The target was an AMMECR1 domain-containing protein from Aeromonadaceae.

Target sequence: MQLLPSIELNERRLMLSLARQAIQSHWTPDASAPVTLMNGDLRLGCFVTLHKNGDLRGCIGTLEQDMPLQQAIPYFARAAAFQDPRFPPLSARELPDCILSISLLSEREPLPAATREELLAALIPFTDGLWLSDGYHRSTFLPAVWRQLPDKNDFLHHLLLKGGWSSSGWPSQMKAWRYHSLEFSEPDGELAPEE

Starting binder sequence: MDKDFRVFRFKNRQELLNKVKELLFGPDLSDDAAEKTVKELFGLDGDGTYKLAVRMISEFVAEVKVVQEIDGEVKERTRKLIISPREPR

Predicted structure:
């Protein structure tokens, strides 16, 4: 199991403030002093999520560890608010109704994937995020998706469909990885319950 | 009393596939893979006009309706799909 670095409550609050400031600056560019993270040089995969009145309003991020969090968090916050194709760009009136969350992601760890059955056996529900690739297509589900799809057969089936893999056959070049997330949300930087 | 569906209309199946990739699967999905997935999920094929209606009904679940019209014949399919976070383009 890959470990995430410990992120203290104050740092989680700074990360959320940085994300919110980045979105607000779209309309009011110089309204707030810059937020500087204590650990802004960390390079972790991250996703920024907006919920509006309890419903998903946007979520953009990456599993790649090639951007410092000081840059990644505002970038993905703006992308989630304004560039998620599933939603219209966020309006200023919507932002007060939104709750921001950040997911920080561990390094990926290989899983056996020579067969569907081998992967299913290794997968741990409510714990593993799952990344699949055959060299052409790729897809991922964050650990939080287990809340919607608690059965691992369903979890894998839907992830395959999302990646463009049909119900027939298993690609000979399929590779799989597990990863884990640390998720925290406004207003207080509270950690999401795992499982 | 339908609420909060975003509705898209298309003159052909390729436009539907492009929007489905953009909204539901990812823009890098090949046309062949998108075609197979739409056919498997909705059981619809053929050229015609299409309507796609989408709403988020929970944190990661979208309700998706596809309406196909070919020569006056209308078919409608509704599915619930899991929509995960996006990576940037």
């Amino acid at each position: 199991m890959q470990l995430l670095p410990s992120i203290e409550l104050n740092e989680r609050r700074l990360m959320l403030s940085l994300a919110r400031q980045a979105i607000q600056s779209h309309w009011t560019p110089d309204a707030s002093a810059p937020v500087t993270l204590m650990n802004g040089d960390l390079r972790l995969g991250c996703f920024v999520t907006l919920h509006k009145n309890g419903d998903l309003r946007g979520c953009i991020g990456t599993l790649e560890q090639d951007m410092p969090l000081q840059q990644a968090i505002p970038y993905f916050a703006r992308a989630a608010a304004f560039q998620d194709p599933r939603f219209p760009p966020l309006s200023a009136r919507e932002l007060p109704d939104c709750i921001l969350s950040i997911s920080l992601l561990s390094e990926r760890e290989p899983l056996p994937a020579a067969t569907r059955e081998e992967l299913l056996a290794a997968l741990i529900p409510f714990t593993d995020g799952l990344w699949l690739s055959d060299g052409y297509h790729r897809s991922t589900f964050l650990p939080a998706v287990w809340r919607q799809l608690p059965d691992k057969n369903d979890f894998l089936h839907h992830l395959l469909l999302k990646g463009g893999w049909s119900s027939s056959g298993w690609p000979s070049q399929m590779k799989a990885w597990r990863y884990h997330s640390l998720e925290f949300s406004e207003p207080d930087g509270e950690l999401a319950p795992e499982e | 009393m339908d609420k909060d569906f975003r509705v898209f209309r298309f003159k052909n199946r390729q436009e539907l596939l492009n929007k489905v990739k953009e909204l539901l699967f990812g823009p890098d999905l090949s046309d062949d893979a998108a075609e197979k997935t739409v056919k498997e999920l909705f059981g619809l094929d053929g050229d015609g006009t299409y309507k796609l209606a989408v709403r988020m009904i929970s944190e990661f679940v979208a309700e998706v309706k596809v309406v196909q019209e070919i020569d006056g014949e209308v078919k409608e399919r509704t599915r619930k799909l899991i929509i995960s976070p996006r990576e940037p383009r």

All structures and binding effects described here, however plausible, were computed rather than measured.

## Candidate 1

The first candidate combined E40Y and I82L. In the starting binder, Glu40 in helix 2 hydrogen-bonded to target Ser167, and Ile82 in strand 4 rested against target Phe141, Leu149 and His158. The pair appeared detrimental to predicted binding, so the starting sequence remained the working design. The complex could not be modelled reliably. Lost hydrogen bonds or a poorer hydrophobic fit could each have been responsible.

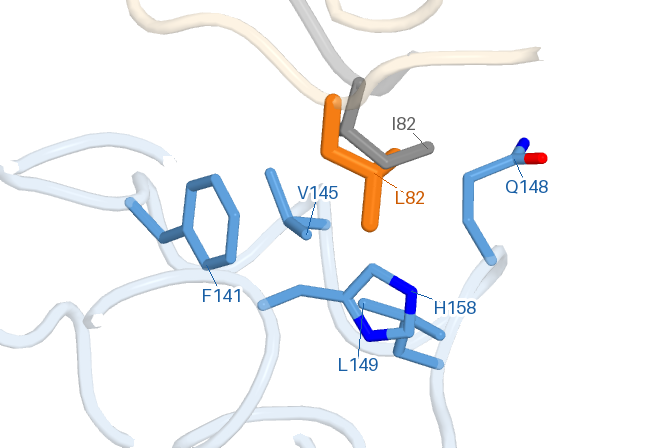
I82L near target Phe141, Leu149 and His158, with the old side chain in gray, the new one in orange and target residues in blue. These views use one predicted model apiece and draw its polar contacts as dashes; some don't hold up in repeat predictions, and the text doesn't count them.

## Candidate 2

F25Q and E87L altered two binder loop residues: Phe25 lay against target Lys162, while Glu87 touched target Thr62 and formed a salt bridge with target Arg138. The substitutions were expected to weaken the complex and were dropped. No dependable binding arrangement emerged, so the loss of an aromatic contact and a charge pair remained only a possible explanation.

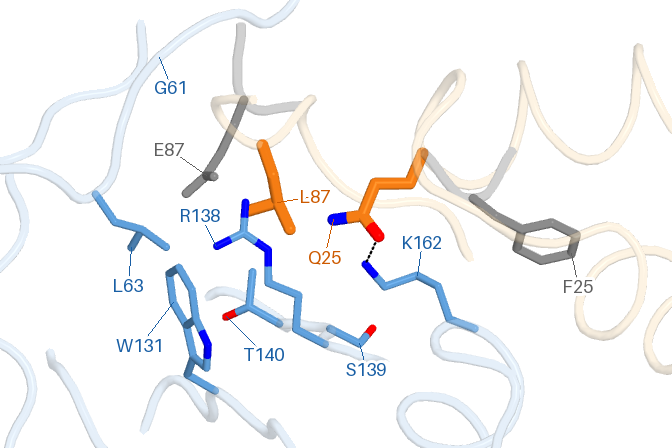
E87L and F25Q with target Trp131, Arg138, Thr140 and Lys162.

## Candidate 3

M56F replaced a strand 2 methionine that contacted target Leu56 and Phe87. The prediction classified this candidate as affinity-enhancing, and it became the working design. The phenylalanine kept both contacts and also reached target Arg86, suggesting a better fit to this patch. Elsewhere, binder Thr37 and Glu59 gained hydrogen bonds to the target's Leu161 backbone and His51, respectively.

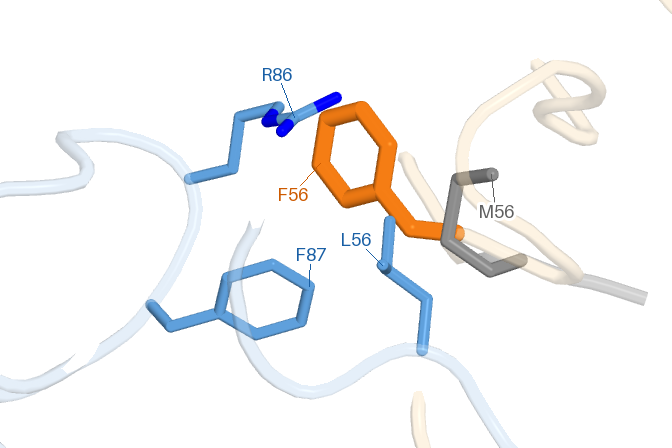
M56F beside target Leu56, Arg86 and Phe87.

## Candidate 4

T37M changed the helix 2 threonine that hydrogen-bonded to the backbone of target Leu161. It appeared inconsequential for modelled binding and was not retained. The methionine lay against target Leu161, Lys162 and Gly164, and this added packing may have offset the missing hydrogen bond.

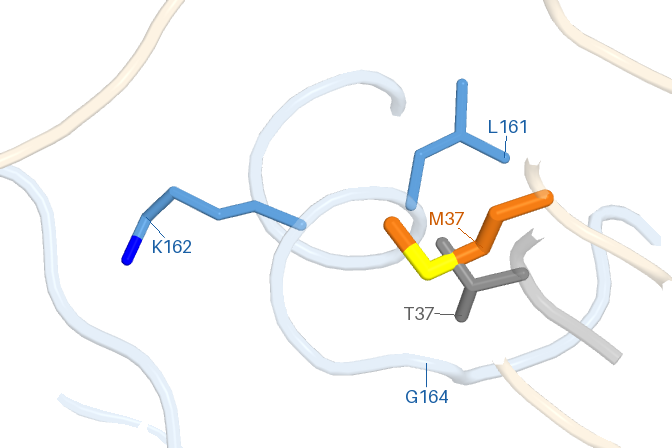
T37M beside target Leu161, Lys162 and Gly164.

## Candidate 5

L29P and I83R fell in binder loops, where Leu29 contacted target Gly163 and Ile83 only grazed target Arg86 and Lys162. Together they were expected to weaken the complex, and the working design stood. The binder could not be placed with confidence. Proline may have distorted its loop, or the new arginine may have been repelled by the two basic target residues.

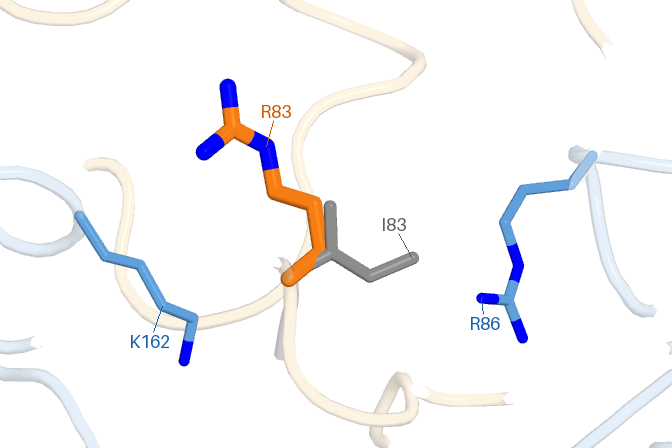
I83R with target Arg86 and Lys162.

## Candidate 6

E40Y was next paired with I83D. Binder Glu40 lay against target Leu161, and binder Ile83 sat at the margin of target Arg86 and Lys162. The computed classification was strongly affinity-reducing, and neither substitution was kept. No reliable complex was available to explain the loss. Both candidates carrying Tyr40 had fared poorly, which cast suspicion on it without isolating its effect.

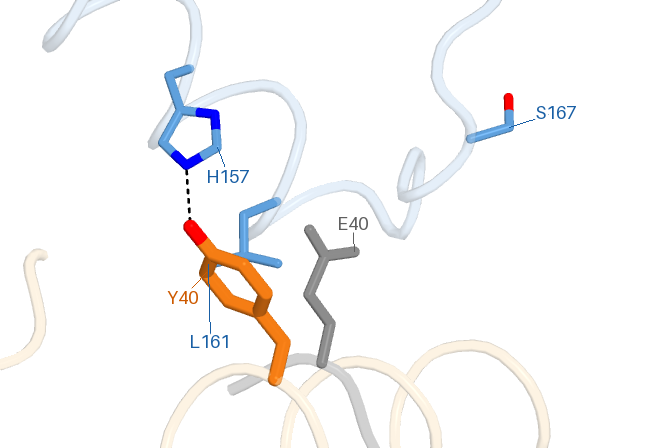
E40Y near target His157, Leu161 and Ser167.

## Candidate 7

F60N and R86F changed two binder loops. Phe60 contacted target Leu142, Ala144 and Val145, while binder Arg86 lay against the target's own Arg86 and shared a backbone hydrogen bond with target Gly61. The pair appeared to make little difference to predicted binding and was not adopted.

Of the old ring's partners, binder Asn60 kept only Val145. Binder Phe86 preserved the backbone bond and touched target Ile60, Pro85 and Arg86, so gains at one site may have balanced losses at the other.

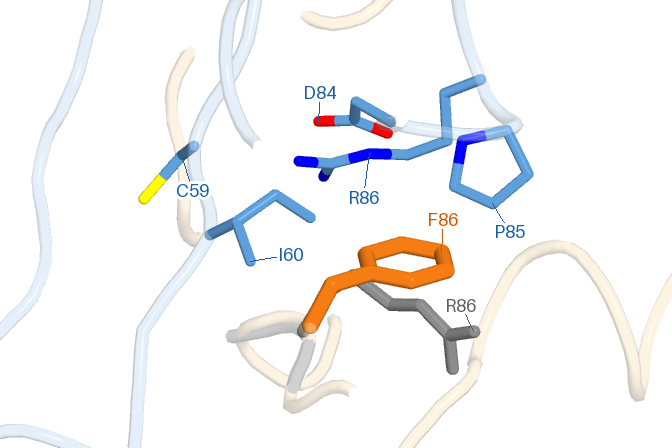
R86F among target Ile60, Pro85 and Arg86.

## Candidate 8

G26E and P88E introduced glutamates into two binder loops. Gly26 had no persistent target contact, and Pro88 rested on target Ile60, Tyr75 and Phe76. The substitutions were expected to strengthen the complex greatly, and both entered the working design.

Binder Glu26 formed a salt bridge with target Lys162 and a hydrogen bond with target Ser139. Binder Glu88 retained the proline's contacts, hydrogen-bonded to target Tyr75, and bonded through its backbone to target Gly61 and Thr62. Adding polar partners while preserving this packing probably explained the gain, although the two contributions could not be separated.

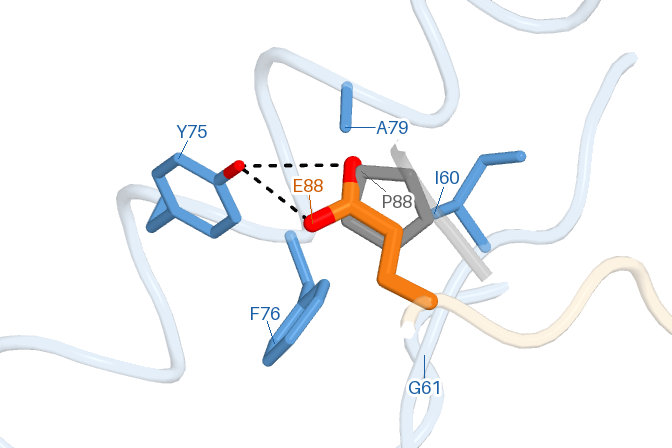
P88E with target Ile60, Gly61, Tyr75 and Phe76.

## Candidate 9

E26I replaced the glutamate that engaged target Arg138, Ser139 and Lys162, while K36D changed a helix 2 lysine that skimmed target Ser166. The pair appeared highly detrimental to predicted binding and was discarded. Binder Ile26 still touched target Ser139 but made neither the hydrogen bond nor the salt bridge, and binder Asp36 remained peripheral. Binder Ser30 also lost its hydrogen bonds to target His137. These changes pointed toward position 26, though the charge reversal at 36 could have contributed.

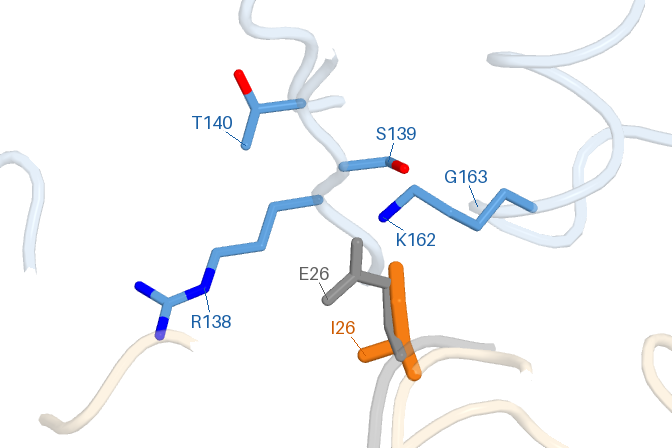
E26I beside target Arg138, Ser139 and Lys162.

## Candidate 10

E22Q neutralized a helix 1 glutamate that made only glancing contact with target Pro85. The prediction classed it as affinity-reducing, leaving the working design unchanged. The glutamine settled more closely against that proline, so the contacts did not explain the result.

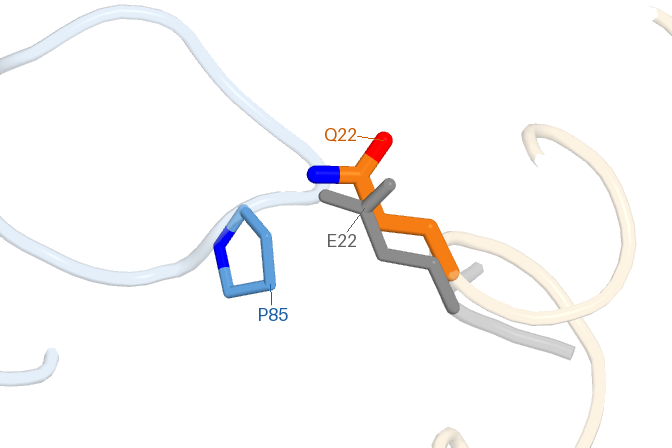
E22Q next to target Pro85.

## Candidate 11

M1Y altered the binder's N-terminal residue, which had no stable contact with the target. It was expected to leave the strength of the complex essentially unchanged and was not carried forward. The tyrosine likewise found no lasting partner, consistent with a position outside the interface.

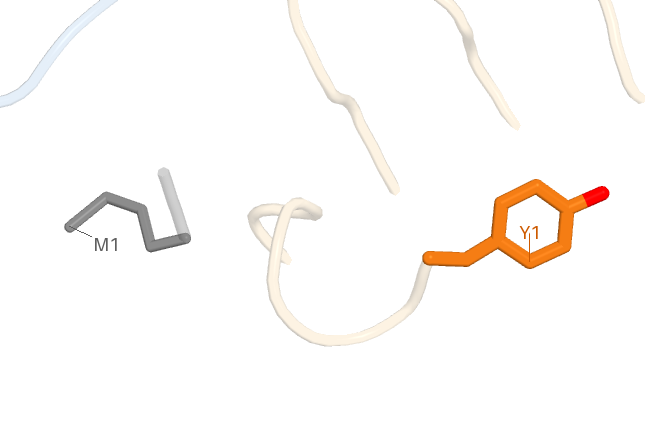
M1Y, with the old binder overlaid on the new pose and no target residue close enough to draw.

## Candidate 12

E59L and E87L replaced two binder loop glutamates. Glu59 hydrogen-bonded to target His51 and touched target Leu56, while Glu87 contacted target Phe47 and Leu63 and formed a salt bridge with target Arg138. The pair appeared detrimental to modelled binding and was set aside.

Binder Leu59 instead met target Thr49, and binder Leu87 lay against target Phe47, Trp131 and Thr140. The new nonpolar contacts apparently did not compensate for the lost polar ones.

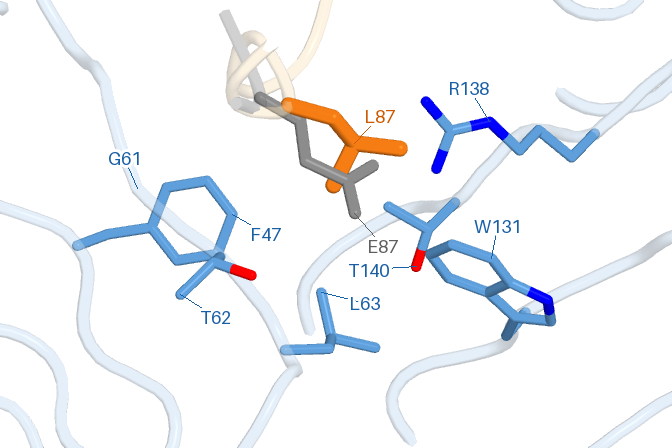
E87L among target Phe47, Trp131, Arg138 and Thr140.

## Candidate 13

S30D and A33G both faced target His137, which was hydrogen-bonded to the binder's loop residue Ser30 and touched its helix 2 residue Ala33. The substitutions were expected to weaken the complex and were not kept. Binder Asp30 retained a side-chain hydrogen bond but lost the backbone one, and binder Gly33 scarcely reached the histidine. A looser hold on that ring, or a helix destabilized by glycine, could account for the decline.

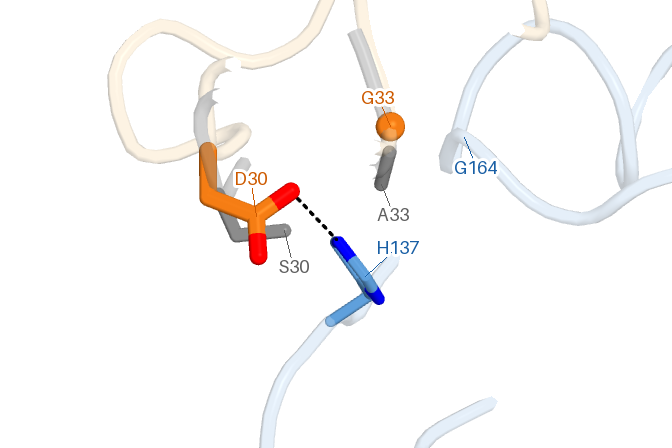
S30D and A33G near target His137 and Gly164.

## Candidate 14

F56I and S84G made two binder residues smaller. Phe56 contacted target Arg86 and Phe87, and the loop residue Ser84 hydrogen-bonded to target Lys162 and the backbone of target Thr140. The computed classification was affinity-enhancing, and this candidate became the working design.

Binder Ile56 touched only target Arg86, and binder Gly84 lost both hydrogen bonds, so local contacts did not explain the gain. The binder may have settled differently, since its Leu24 now reached target Lys162 and its Thr37 regained the bond to target Leu161.

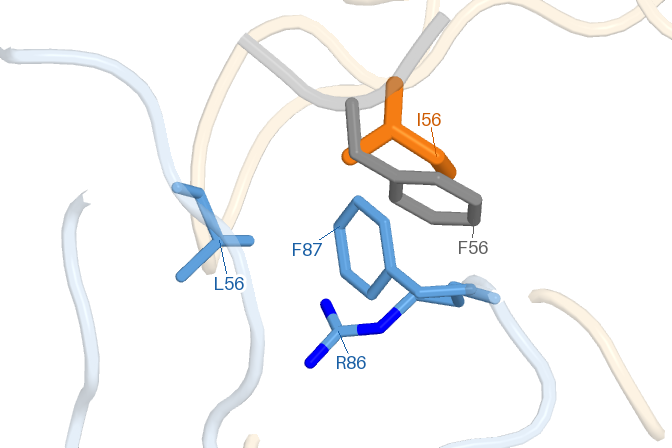
F56I beside target Leu56, Arg86 and Phe87.

## Candidate 15

E59K reversed the charge of a binder loop residue that by then contacted only target Leu56. It appeared inconsequential for predicted binding and was not retained. The lysine kept that contact and added a salt bridge with target Glu183, whose benefit may have been cancelled by the cost of shedding water and ordering a flexible side chain.

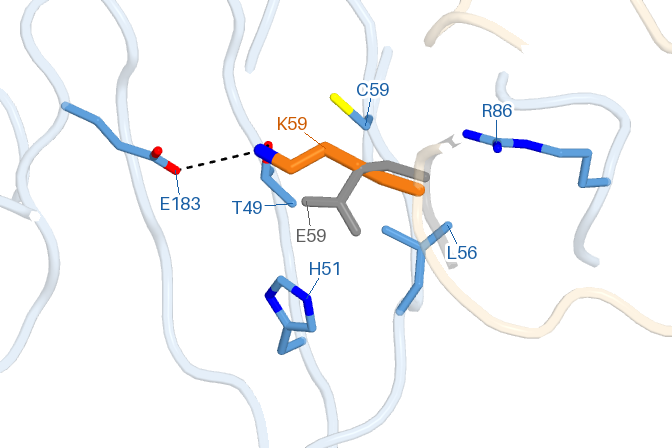
E59K with target His51, Leu56 and Glu183.

## Candidate 16

D4N, near the binder's N terminus, and I57P, in strand 2, changed residues without sustained target contacts. They were expected to weaken the complex and were dropped. Both new residues only brushed the target around Asp55, while binder Leu24, Ser30 and Thr37 each lost an interaction. Proline lacks a backbone amide hydrogen and may have disturbed the strand, although its effect was not isolated.

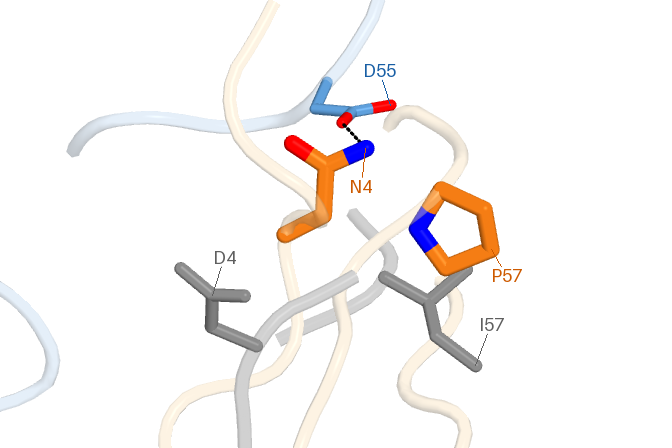
I57P and D4N near target Asp55.

## Candidate 17

T37M was combined with I56F, which restored the earlier phenylalanine. Binder Thr37 hydrogen-bonded to the backbone of target Leu161, and binder Ile56 contacted target Arg86. The prediction classified the pair as affinity-reducing, and the working design stood.

Binder Met37 traded the hydrogen bond for packing against target Leu161, Gly164 and Ser166, and binder Phe56 reached target Leu56, Arg86 and Phe87. However, binder Leu24, Leu29 and Ala33 lost contacts along target Lys162 to Gly164. Since methionine had earlier been neutral and phenylalanine favorable, their effects probably depended on the surrounding sequence.

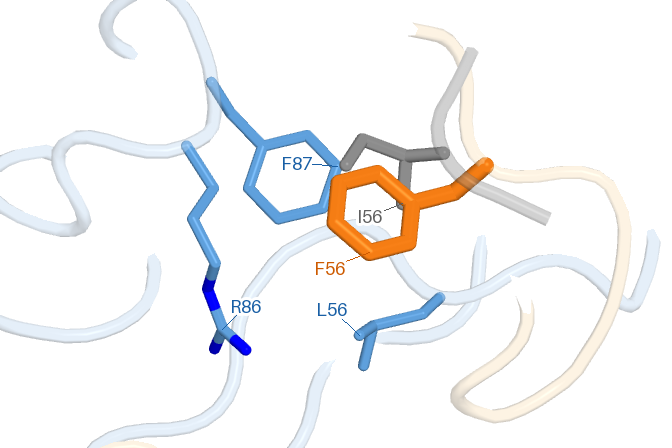
I56F with target Leu56, Arg86 and Phe87.

## Candidate 18

A33N and I82W enlarged two binder side chains. Ala33 touched target His137 and Gly164, and Ile82 sat against target Phe141, Leu149 and His158. The pair appeared detrimental to computed binding and was not adopted.

Binder Asn33 added a hydrogen bond to the backbone of target Gly164, and binder Trp82 kept the isoleucine's partners. Binder Leu24, Leu29 and Thr37 nevertheless lost their interactions with target Leu161 to Gly163, suggesting that the extra bulk displaced other parts of the interface.

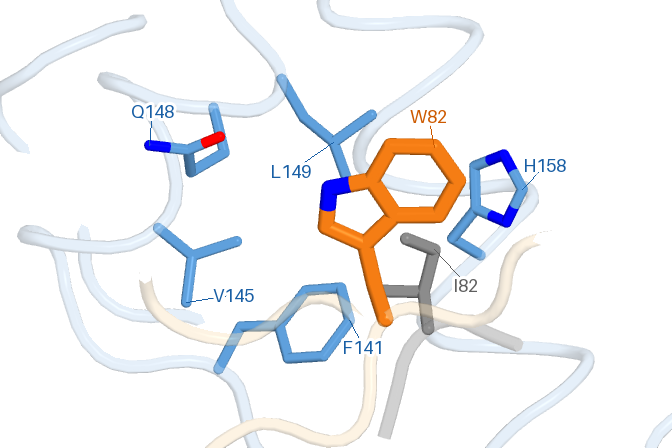
I82W among target Phe141, Leu149 and His158.

## Resulting design and target preferences

Candidate 14 was the best design overall, with predicted binding far better than that of the starting sequence. It carried G26E, M56I (by way of phenylalanine), S84G and P88E.

Final binder sequence: MDKDFRVFRFKNRQELLNKVKELLFEPDLSDDAAEKTVKELFGLDGDGTYKLAVRIISEFVAEVKVVQEIDGEVKERTRKLIIGPREER

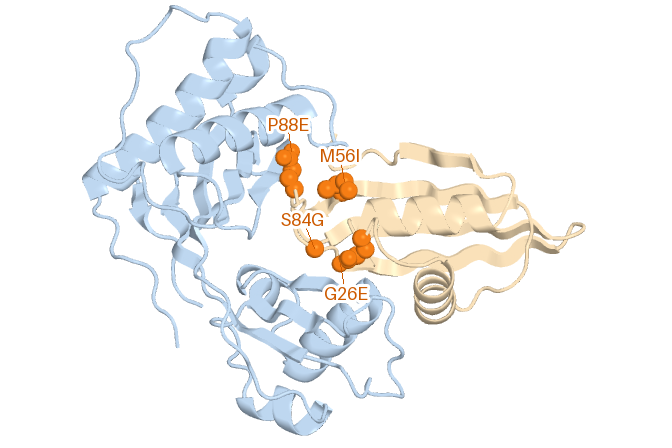
The whole final complex, with the target in pale blue, the binder in pale orange and side chains that differ from the start as orange spheres.

The predictions favored acidic binder residues with specific partners: Glu26 with target Ser139 and Lys162, Glu87 with target Arg138, and Glu88 with target Tyr75. The largest gain came when Glu26 and Glu88 arrived together. The backbones of binder residues 86 and 88 also held the C-terminal loop against target Gly61 and Thr62.

Among nonpolar binder residues, the favored design used moderate sizes, with Ile56 against target Arg86, Ile82 against target Phe141 and Leu149, and Pro85 against target Phe47 and Leu142, next to a glycine at binder position 84. It kept the small Ser30 and Ala33 beside target His137, while binder Leu24, Leu29, Thr37 and Glu40 lined the target segment from Leu161 to Ser167. Binder positions 1 and 59 each tolerated a single substitution without benefit.

The predictions disfavored neutralizing binder Glu22. They also disfavored candidates that replaced binder Glu26, Glu40 or Glu87 with hydrophobic or aromatic residues, put proline at 29 or 57 or a charge at 83, or altered Ala33 or Ile82, although this evidence came from paired substitutions. Overall, they favored matched polar groups and a preserved fit along the target over added bulk or added contacts alone.